Interviewer: What chemical problem does this site pose?

Designer: The target, a YpeB-like protein with protease inhibitory function, presents strands crowded with aspartate and glutamate. A binder has to cover carboxylates that are already comfortable in water. All structures and effects on binding here are a prediction model's plausible guesses, not measurements.

Interviewer: The target sequence is: MKTMHMLMMPMVLSGGLSTAVMADDGSLSPGELESLLATAGEHGVTHYDDIAIDDGNRLEVEGWRDDGWQLDLDMLIRDGSLVHEKRRQDTTPDWSLNGEELRQALDNARDAGMQRFAELDVDEQGHVDIEGYDAQNEEIDIRLERNGLTVTGVEHD

The starting minibinder, 65 residues long, is: PRLFSRAQRQPLYRELKALLDALGFGGEGDDDDDDDDFSRRRIRKFVKRRLLPIFRALYERFAAQ

Modelled complex:
């Protein structure tokens, strides 16, 4: 009887096939991103450290108001409507990007080859990482230093 | 060189969120379609800011020899 060997084989091999399908989990044109960030500004966000597309349909924004509150905003990309807002008291970090610095970082990423935006973050050491897609719709990563917002690295896939 | 692309990280974020939710850590006030809530964002930030730099440093140490 060979019953036990047949039960374990099929389920192990079903993983891993969807990685390529998830490579394009959303992107935004510069105009689309600008409109969504204008909504974040209307909610009082003046400084940013994390902006990312999630599941292709929502933009997550983490930032700070000038009144000592940190905001986490989720907006539908389709129409810009705010679907979630959370806040807590937190002092604006000095390593976060204000709106002008954010715009400059995004402009410099576009000059480095990014055509469509996917995500941006800044760490406590001032390293900015912007991920998006180039003119060939291939993934591109742009690294900057927040001092001067100078591009320090570009990686293509 | 890139260690993990954005696409490679998305399944990881989903699996980690599912694991944390199953263990009861991922924000009990569950909003059914808000999976980039507190837990998902924290997982992405943890992976990008803490985990990947460690793996990159290890890769550079061993692959650059």
């Amino acid at each position: 009887m060979k019953t036990m060997h047949m039960l374990m084989m099929p389920m192990v091999l079903s993983g891993g096939l969807s990685t390529a399908v998830m490579a394009d989990d959303g992107s935004l044109s510069p105009g689309e991103l600008e409109s969504l960030l204008a909504t974040a500004g209307e909610h009082g966000v003046t400084h940013y450290d994390d902006i990312a597309i999630d599941d292709g349909n929502r933009l997550e924004v983490e930032g700070w108001r000038d009144d000592g509150w940190q905001l986490d905003l989720d907006m539908l990309i389709r129409d810009g409507s705010l679907v979630h807002e959370k806040r807590r008291q937190d002092t604006t970090p000095d390593w976060s990007l204000n709106g002008e610095e954010l715009r400059q970082a995004l402009d410099n990423a576009r000059d480095a080859g990014m055509q469509r935006f996917a995500e941006l973050d800044v760490d406590e050491q001032g390293h900015v990482d912007i991920e998006g897609y180039d003119a060939q719709n291939e993934e591109i990563d742009i690294r900057l230093e927040r001092n001067g917002l100078t591009v320090t690295g570009v990686e293509h896939d | 060189p890139r260690l993990f692309s954005r696409a490679q990280r998305q399944p990881l974020y989903r699996e980690l969120k599912a694991l944390l939710d199953a263990l009861g850590f991922g924000g009990e006030g569950d909003d059914d379609d808000d999976d980039d809530d507190f837990s998902r964002r924290r997982i992405r930030k943890f992976v990008k800011r803490r985990l990947l730099p460690i793996f990159r440093a290890l890769y550079e140490r061993f692959a650059a020899q």

What is the impact of changing binder Leu19 to Arg and Phe38 to Val?

Designer: Predicted binding strength is about the same. Neither position, in the first and second helices respectively, has a steady target contact before or after. The starting design stays.

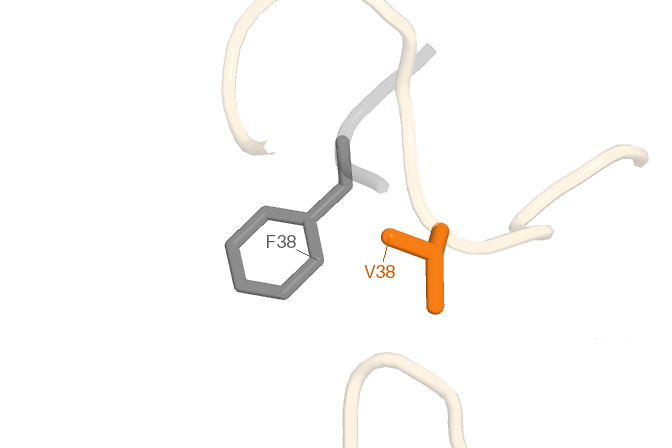
Phe38 to Val, with the old binder laid onto the new pose; old side chains are gray, new ones orange and target residues blue, though none is near enough to draw here. Only one of the repeated predictions is pictured each time, with dashes for its possible hydrogen bonds; the text counts only contacts that most of the models share.

Interviewer: How does Arg6 to Met, with Asp31 to Pro and Arg49 to Pro, rank against the start?

Designer: The start is predicted to bind more strongly. Its Arg6, in the first helix, forms a salt bridge with target Glu119 and a hydrogen bond to the target's Ile53 backbone. The variant cannot be placed reliably. Losing that charge may hurt, as may a proline inside the second helix.

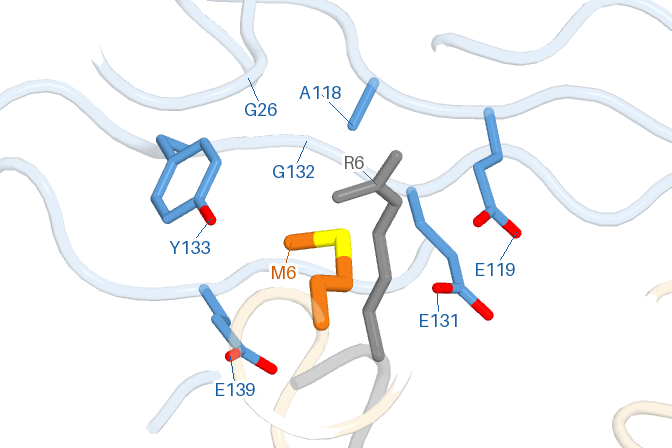
Arg6 to Met, near target Ala118, Glu119 and Glu139.

Interviewer: Is binding gained or reduced with Ala7 to Phe, Asp34 to His, Arg49 to Val and Arg56 to Tyr?

Designer: Reduced, in the prediction, and the pose is uncertain. Tyrosine cannot reproduce Arg56's salt bridge to target Glu155, and phenylalanine may crowd the spot where Ala7 meets target Ala23. No single change can be blamed.

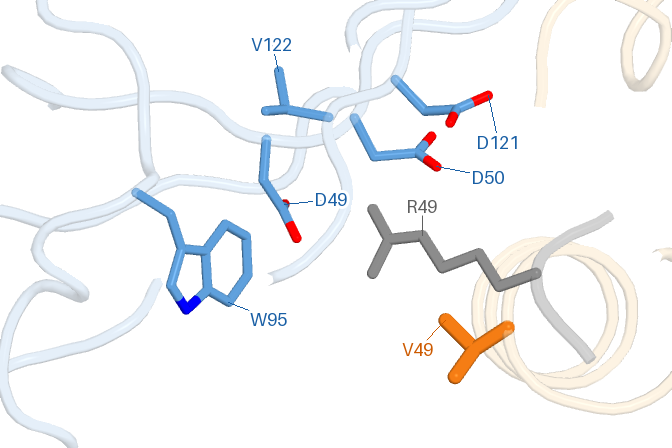
Arg49 to Val, laid onto the earlier pose, near target Asp49, Asp121 and Val122.

Interviewer: Should a design with Pro11 to Gln, Tyr13 to Arg, Leu19 to Arg and Arg50 to Thr bind worse?

Designer: No, it is expected to bind better, and all four changes carry forward. Tyr13 has no steady partner, whereas Arg13 pairs with target Glu119. The other three make no lasting contact. As the pose shifts, Arg6 gains a bridge to target Glu131 and Arg9 to target Glu139, while Arg41 loses its bridge to target Asp72. The new pairing plausibly helps, and removing proline may steady the first helix.

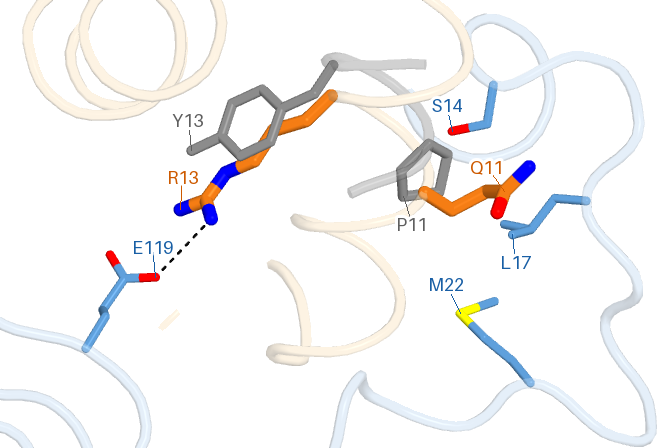
Pro11 to Gln and Tyr13 to Arg, with target Leu17, Met22 and Glu119.

Interviewer: What do Phe4 to Leu and Arg6 to Gln do to binding?

Designer: Predicted strength falls sharply, leaving no trustworthy pose. Phe4 has no steady contact, but Arg6 bridges target Glu119 and Glu131 and lies against target Tyr133. Neutral glutamine probably cannot do that job.

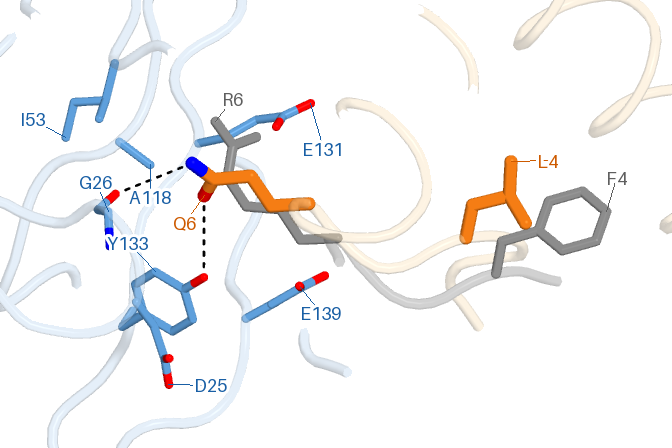
Arg6 to Gln and Phe4 to Leu, with target Glu131, Tyr133 and Glu139.

Interviewer: Which binds more strongly, the best design so far or one with Asp34 to Glu, Asp37 to Leu and Arg41 to Ile?

Designer: The variant appears stronger in the model and takes over. In the second helix, Arg41 rests only on target Glu62, while Ile41 lies across target Asp50, Glu60, Glu62 and Asp72. Even acidic side chains offer carbon to pack against. Glu34 settles onto target Lys86, which Asp34 only grazes. Leu37 has no steady contact here, giving up a bridge to target Arg88 but removing a likely repulsion from target Asp72. The pose also moves, so the credit cannot be assigned.

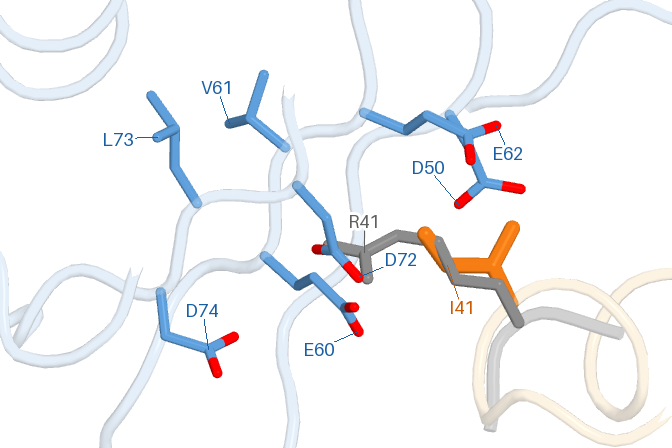
Arg41 to Ile, beside target Asp50, Glu60, Glu62 and Asp72.

Interviewer: Do Leu12 to Met, Leu20 to Ala and Phe38 to Val gain or lose binding?

Designer: They gain predicted binding and are kept. Val38 sits against target Lys86, where Phe38 has no steady contact. Ala20 only brushes the target, and Met12 has no partner there. In the shifted pose, binder Asp33 and Glu34 meet target His84, and Asp35 bridges target Lys86. The same valine makes no steady contact in the earlier design, so its role seems to depend on context.

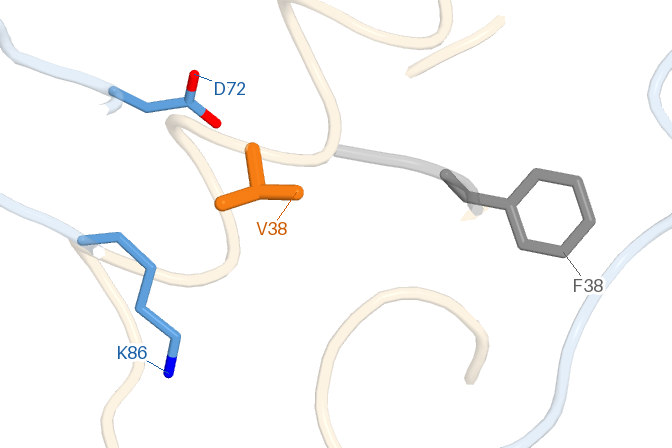
Phe38 to Val, with the old binder laid onto the new pose, near target Asp72 and Lys86.

Interviewer: Should Arg42 to Gln, Ile43 to Val and Lys48 to Asn weaken binding?

Designer: Yes, the prediction is far worse. Lys48 bridges target Glu119, Asp121, Asp129 and Glu131, whereas Asn48 only hydrogen-bonds to Glu119. Gln42 and Val43 hold no target contact, yet the pose shifts and Leu37 loses the packing it now has on target Glu60 and Asp72. The lost bridges are conspicuous, but this design cannot separate the three changes.

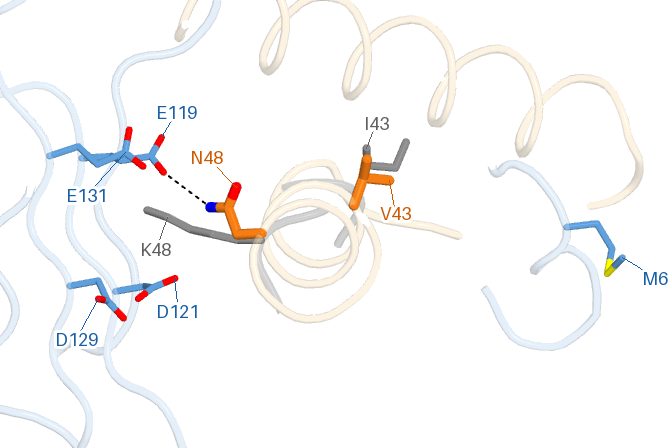
Lys48 to Asn and Ile43 to Val, with target Glu119, Asp121, Asp129 and Glu131.

Interviewer: What is the effect of Phe25 to Gln and Arg40 to Ala?

Designer: Computed binding strength drops greatly. Arg40 pairs with target Asp54, Glu60 and Asp74, a cluster that short, neutral alanine hardly reaches. In the binder's loop, Phe25's contact with target Met4 also goes. Either loss could matter.

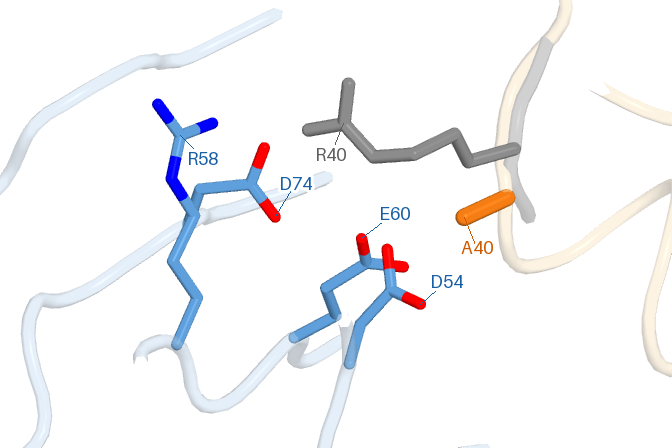
Arg40 to Ala, among target Asp54, Arg58, Glu60 and Asp74.

Interviewer: Rank Arg2 to Tyr, Ala7 to Ile, Val38 to Glu and Ile43 to Trp against the best design so far.

Designer: The best design so far is predicted to be much stronger. Arg2 bridges target Glu139, Asp141 and Asp157, while tyrosine merely skims the surface. Glu38 gains a bridge to target Arg88 but approaches the like charge of target Asp72. Ile7 changes partners, and Trp43 finds none. Poorer charge matching is a likely contributor.

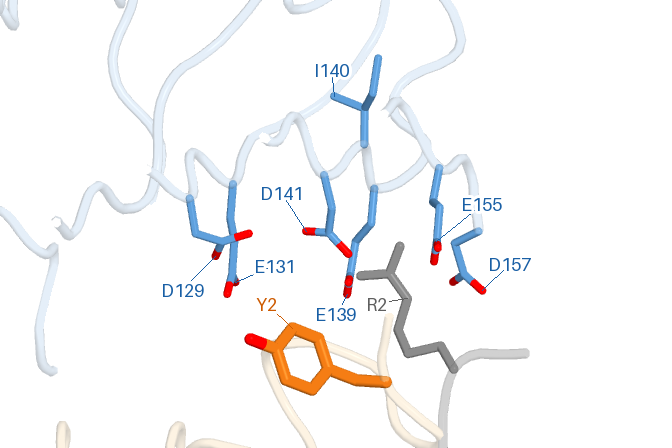
Arg2 to Tyr, near target Glu139, Asp141 and Asp157.

Interviewer: Is binding gained or reduced with Arg2 to Asp, Ala7 to Gly, Arg14 to Tyr and Ile41 to Lys?

Designer: Greatly reduced, according to the model, which finds no convincing placement. Asp2 would face the acids that Arg2 attracts, and Tyr14 cannot keep Arg14's bridge to target Asp25. Glycine may also loosen the helix, and lysine may pack less well than Ile41.

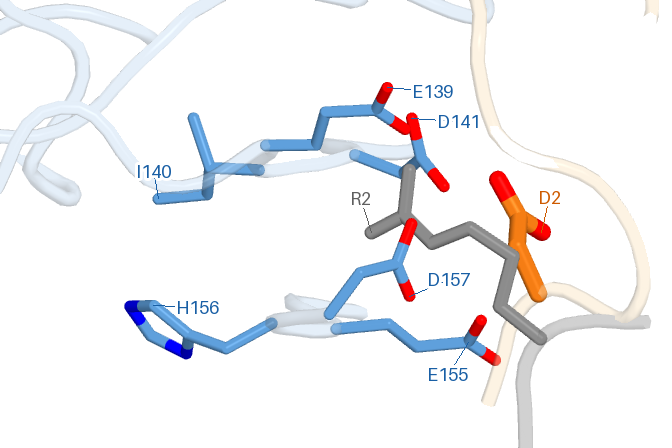
Arg2 to Asp, near target Glu139, Asp141 and Asp157.

Interviewer: Would Ser5 to Arg with Lys48 to Asp bind worse?

Designer: Yes, it is expected to. Ser5 scarcely meets the target, and Arg5 adds a hydrogen bond to the target's Asp157 backbone. But Asp48 replaces lysine's bridges with a negative charge beside target Glu119, and the pose shifts. Repulsion may outweigh the new bond.

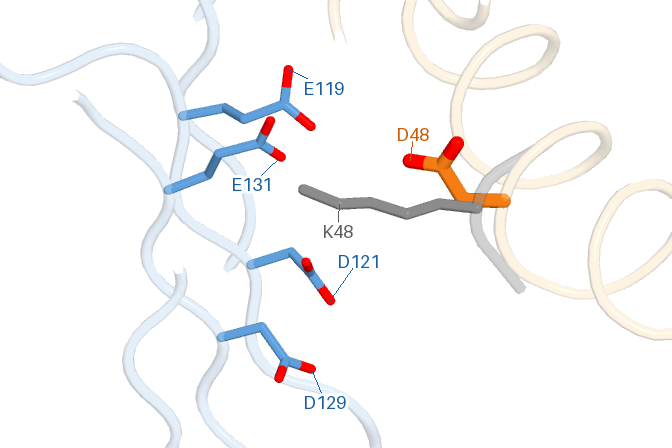
Lys48 to Asp, with target Glu119, Asp121, Asp129 and Glu131.

Interviewer: How do Gln8 to Asn and Arg9 to Ala affect binding?

Designer: Modelled strength decreases steeply, and the binder's position becomes uncertain. Gln8 hydrogen-bonds to the target's Gly16 backbone, and Arg9 bridges target Glu131 and Glu139. Asparagine may be too short for the first role, and alanine lacks the charge for the second.

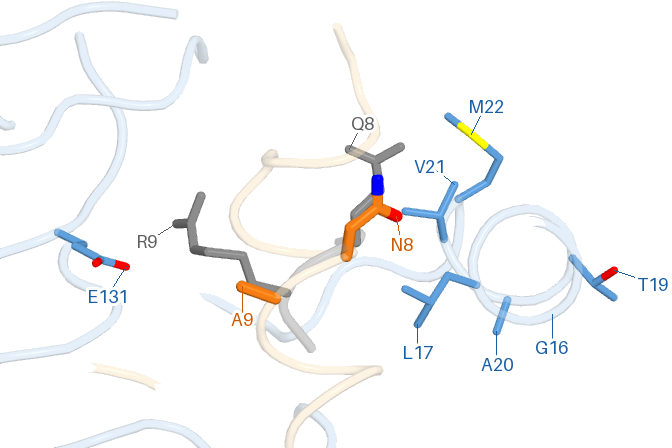
Gln8 to Asn and Arg9 to Ala, with target Gly16, Met22 and Glu131.

Interviewer: Which is stronger, Arg9 to Lys with Lys48 to Asn, or the best design so far?

Designer: The variant is predicted to be stronger, and both changes stay. Lys9 keeps the bridge to target Glu131 and trades target Glu139 for Asp141. Asn48 again exchanges its bridges for a hydrogen bond to target Glu119, while Arg6 regains the target's Ile53 backbone. So Lys48's bridges appear dispensable, at least alongside Lys9, perhaps because burying a charge has its own cost.

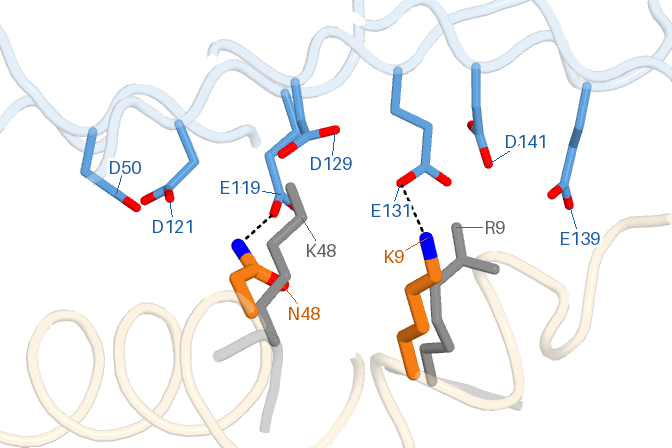
Lys48 to Asn and Arg9 to Lys, with target Glu119, Glu131, Glu139 and Asp141.

Interviewer: Do Arg42 to Gln and Ile43 to Val now raise or lower binding?

Designer: They lower predicted binding greatly, and their own contacts don't explain it. Arg42 merely sits near the like charge of target Arg88, and neither Ile43 nor the replacements engage the target. Yet the pose shifts, costing contacts at binder Asp33, Asp35 and Leu37. This pair may therefore also account for the earlier loss alongside Asn48.

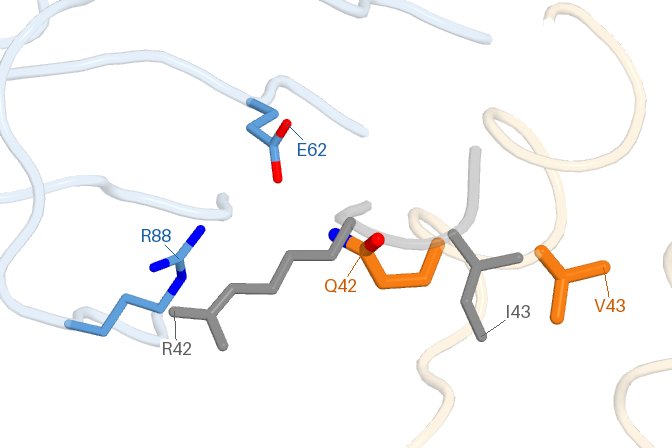
Arg42 to Gln and Ile43 to Val, near target Glu62 and Arg88.

Interviewer: Should Gln10 to Val with Arg42 to Gln bind worse than the best design so far?

Designer: Yes, worse in the prediction. Val10 still touches target Asp25 but loses glutamine's hydrogen bond to it. Gln42 again has no partner, and Leu37 slips off target Glu60 and Asp72. Arg42 may help position the second helix, though it is never changed alone.

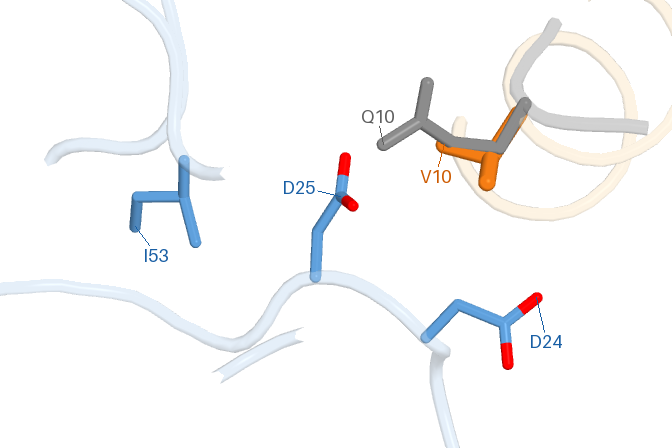
Gln10 to Val, near target Asp24, Asp25 and Ile53.

Interviewer: Which design is best overall?

Designer: The one that adds Lys9 and Asn48, predicted to bind far better than the start, with a confidently modelled interface. Its sequence is: PRLFSRAQKQQMRRELKARADALGFGGEGDDDDEDDLVSRIRIRKFVNRTLLPIFRALYERFAAQ

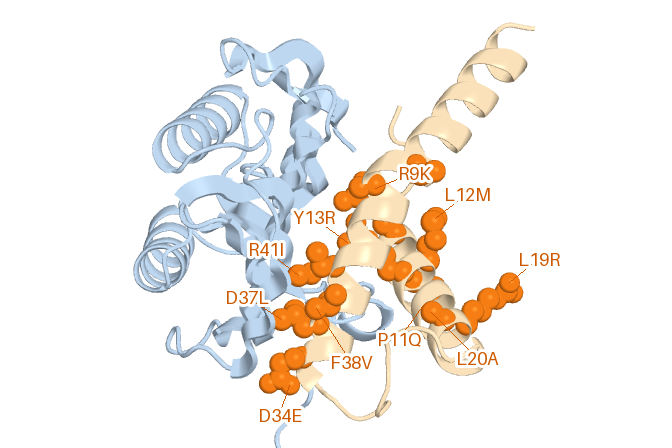
The final complex, with the target pale blue, the binder pale orange and side chains that differ from the start as orange spheres.

Interviewer: What does this target want from a binder?

Designer: The predictions favor positive side chains facing its acid clusters: arginine at binder positions 2, 6, 13 and 40, and lysine or arginine at 9. Binder Arg44, Lys45, Arg49 and Arg56 supply further salt bridges, while Gln10 and Asn48 offer neutral hydrogen bonds. They also favor an aliphatic patch, Leu37, Val38 and Ile41, over the strands around target Asp72 and Lys86.

They disfavor acids at binder positions 2 and 48, removing the charge at 2, 6, 9 or 40, and glutamine at 42, especially with valine at 43. Since the changes come in groups, each preference remains an inference.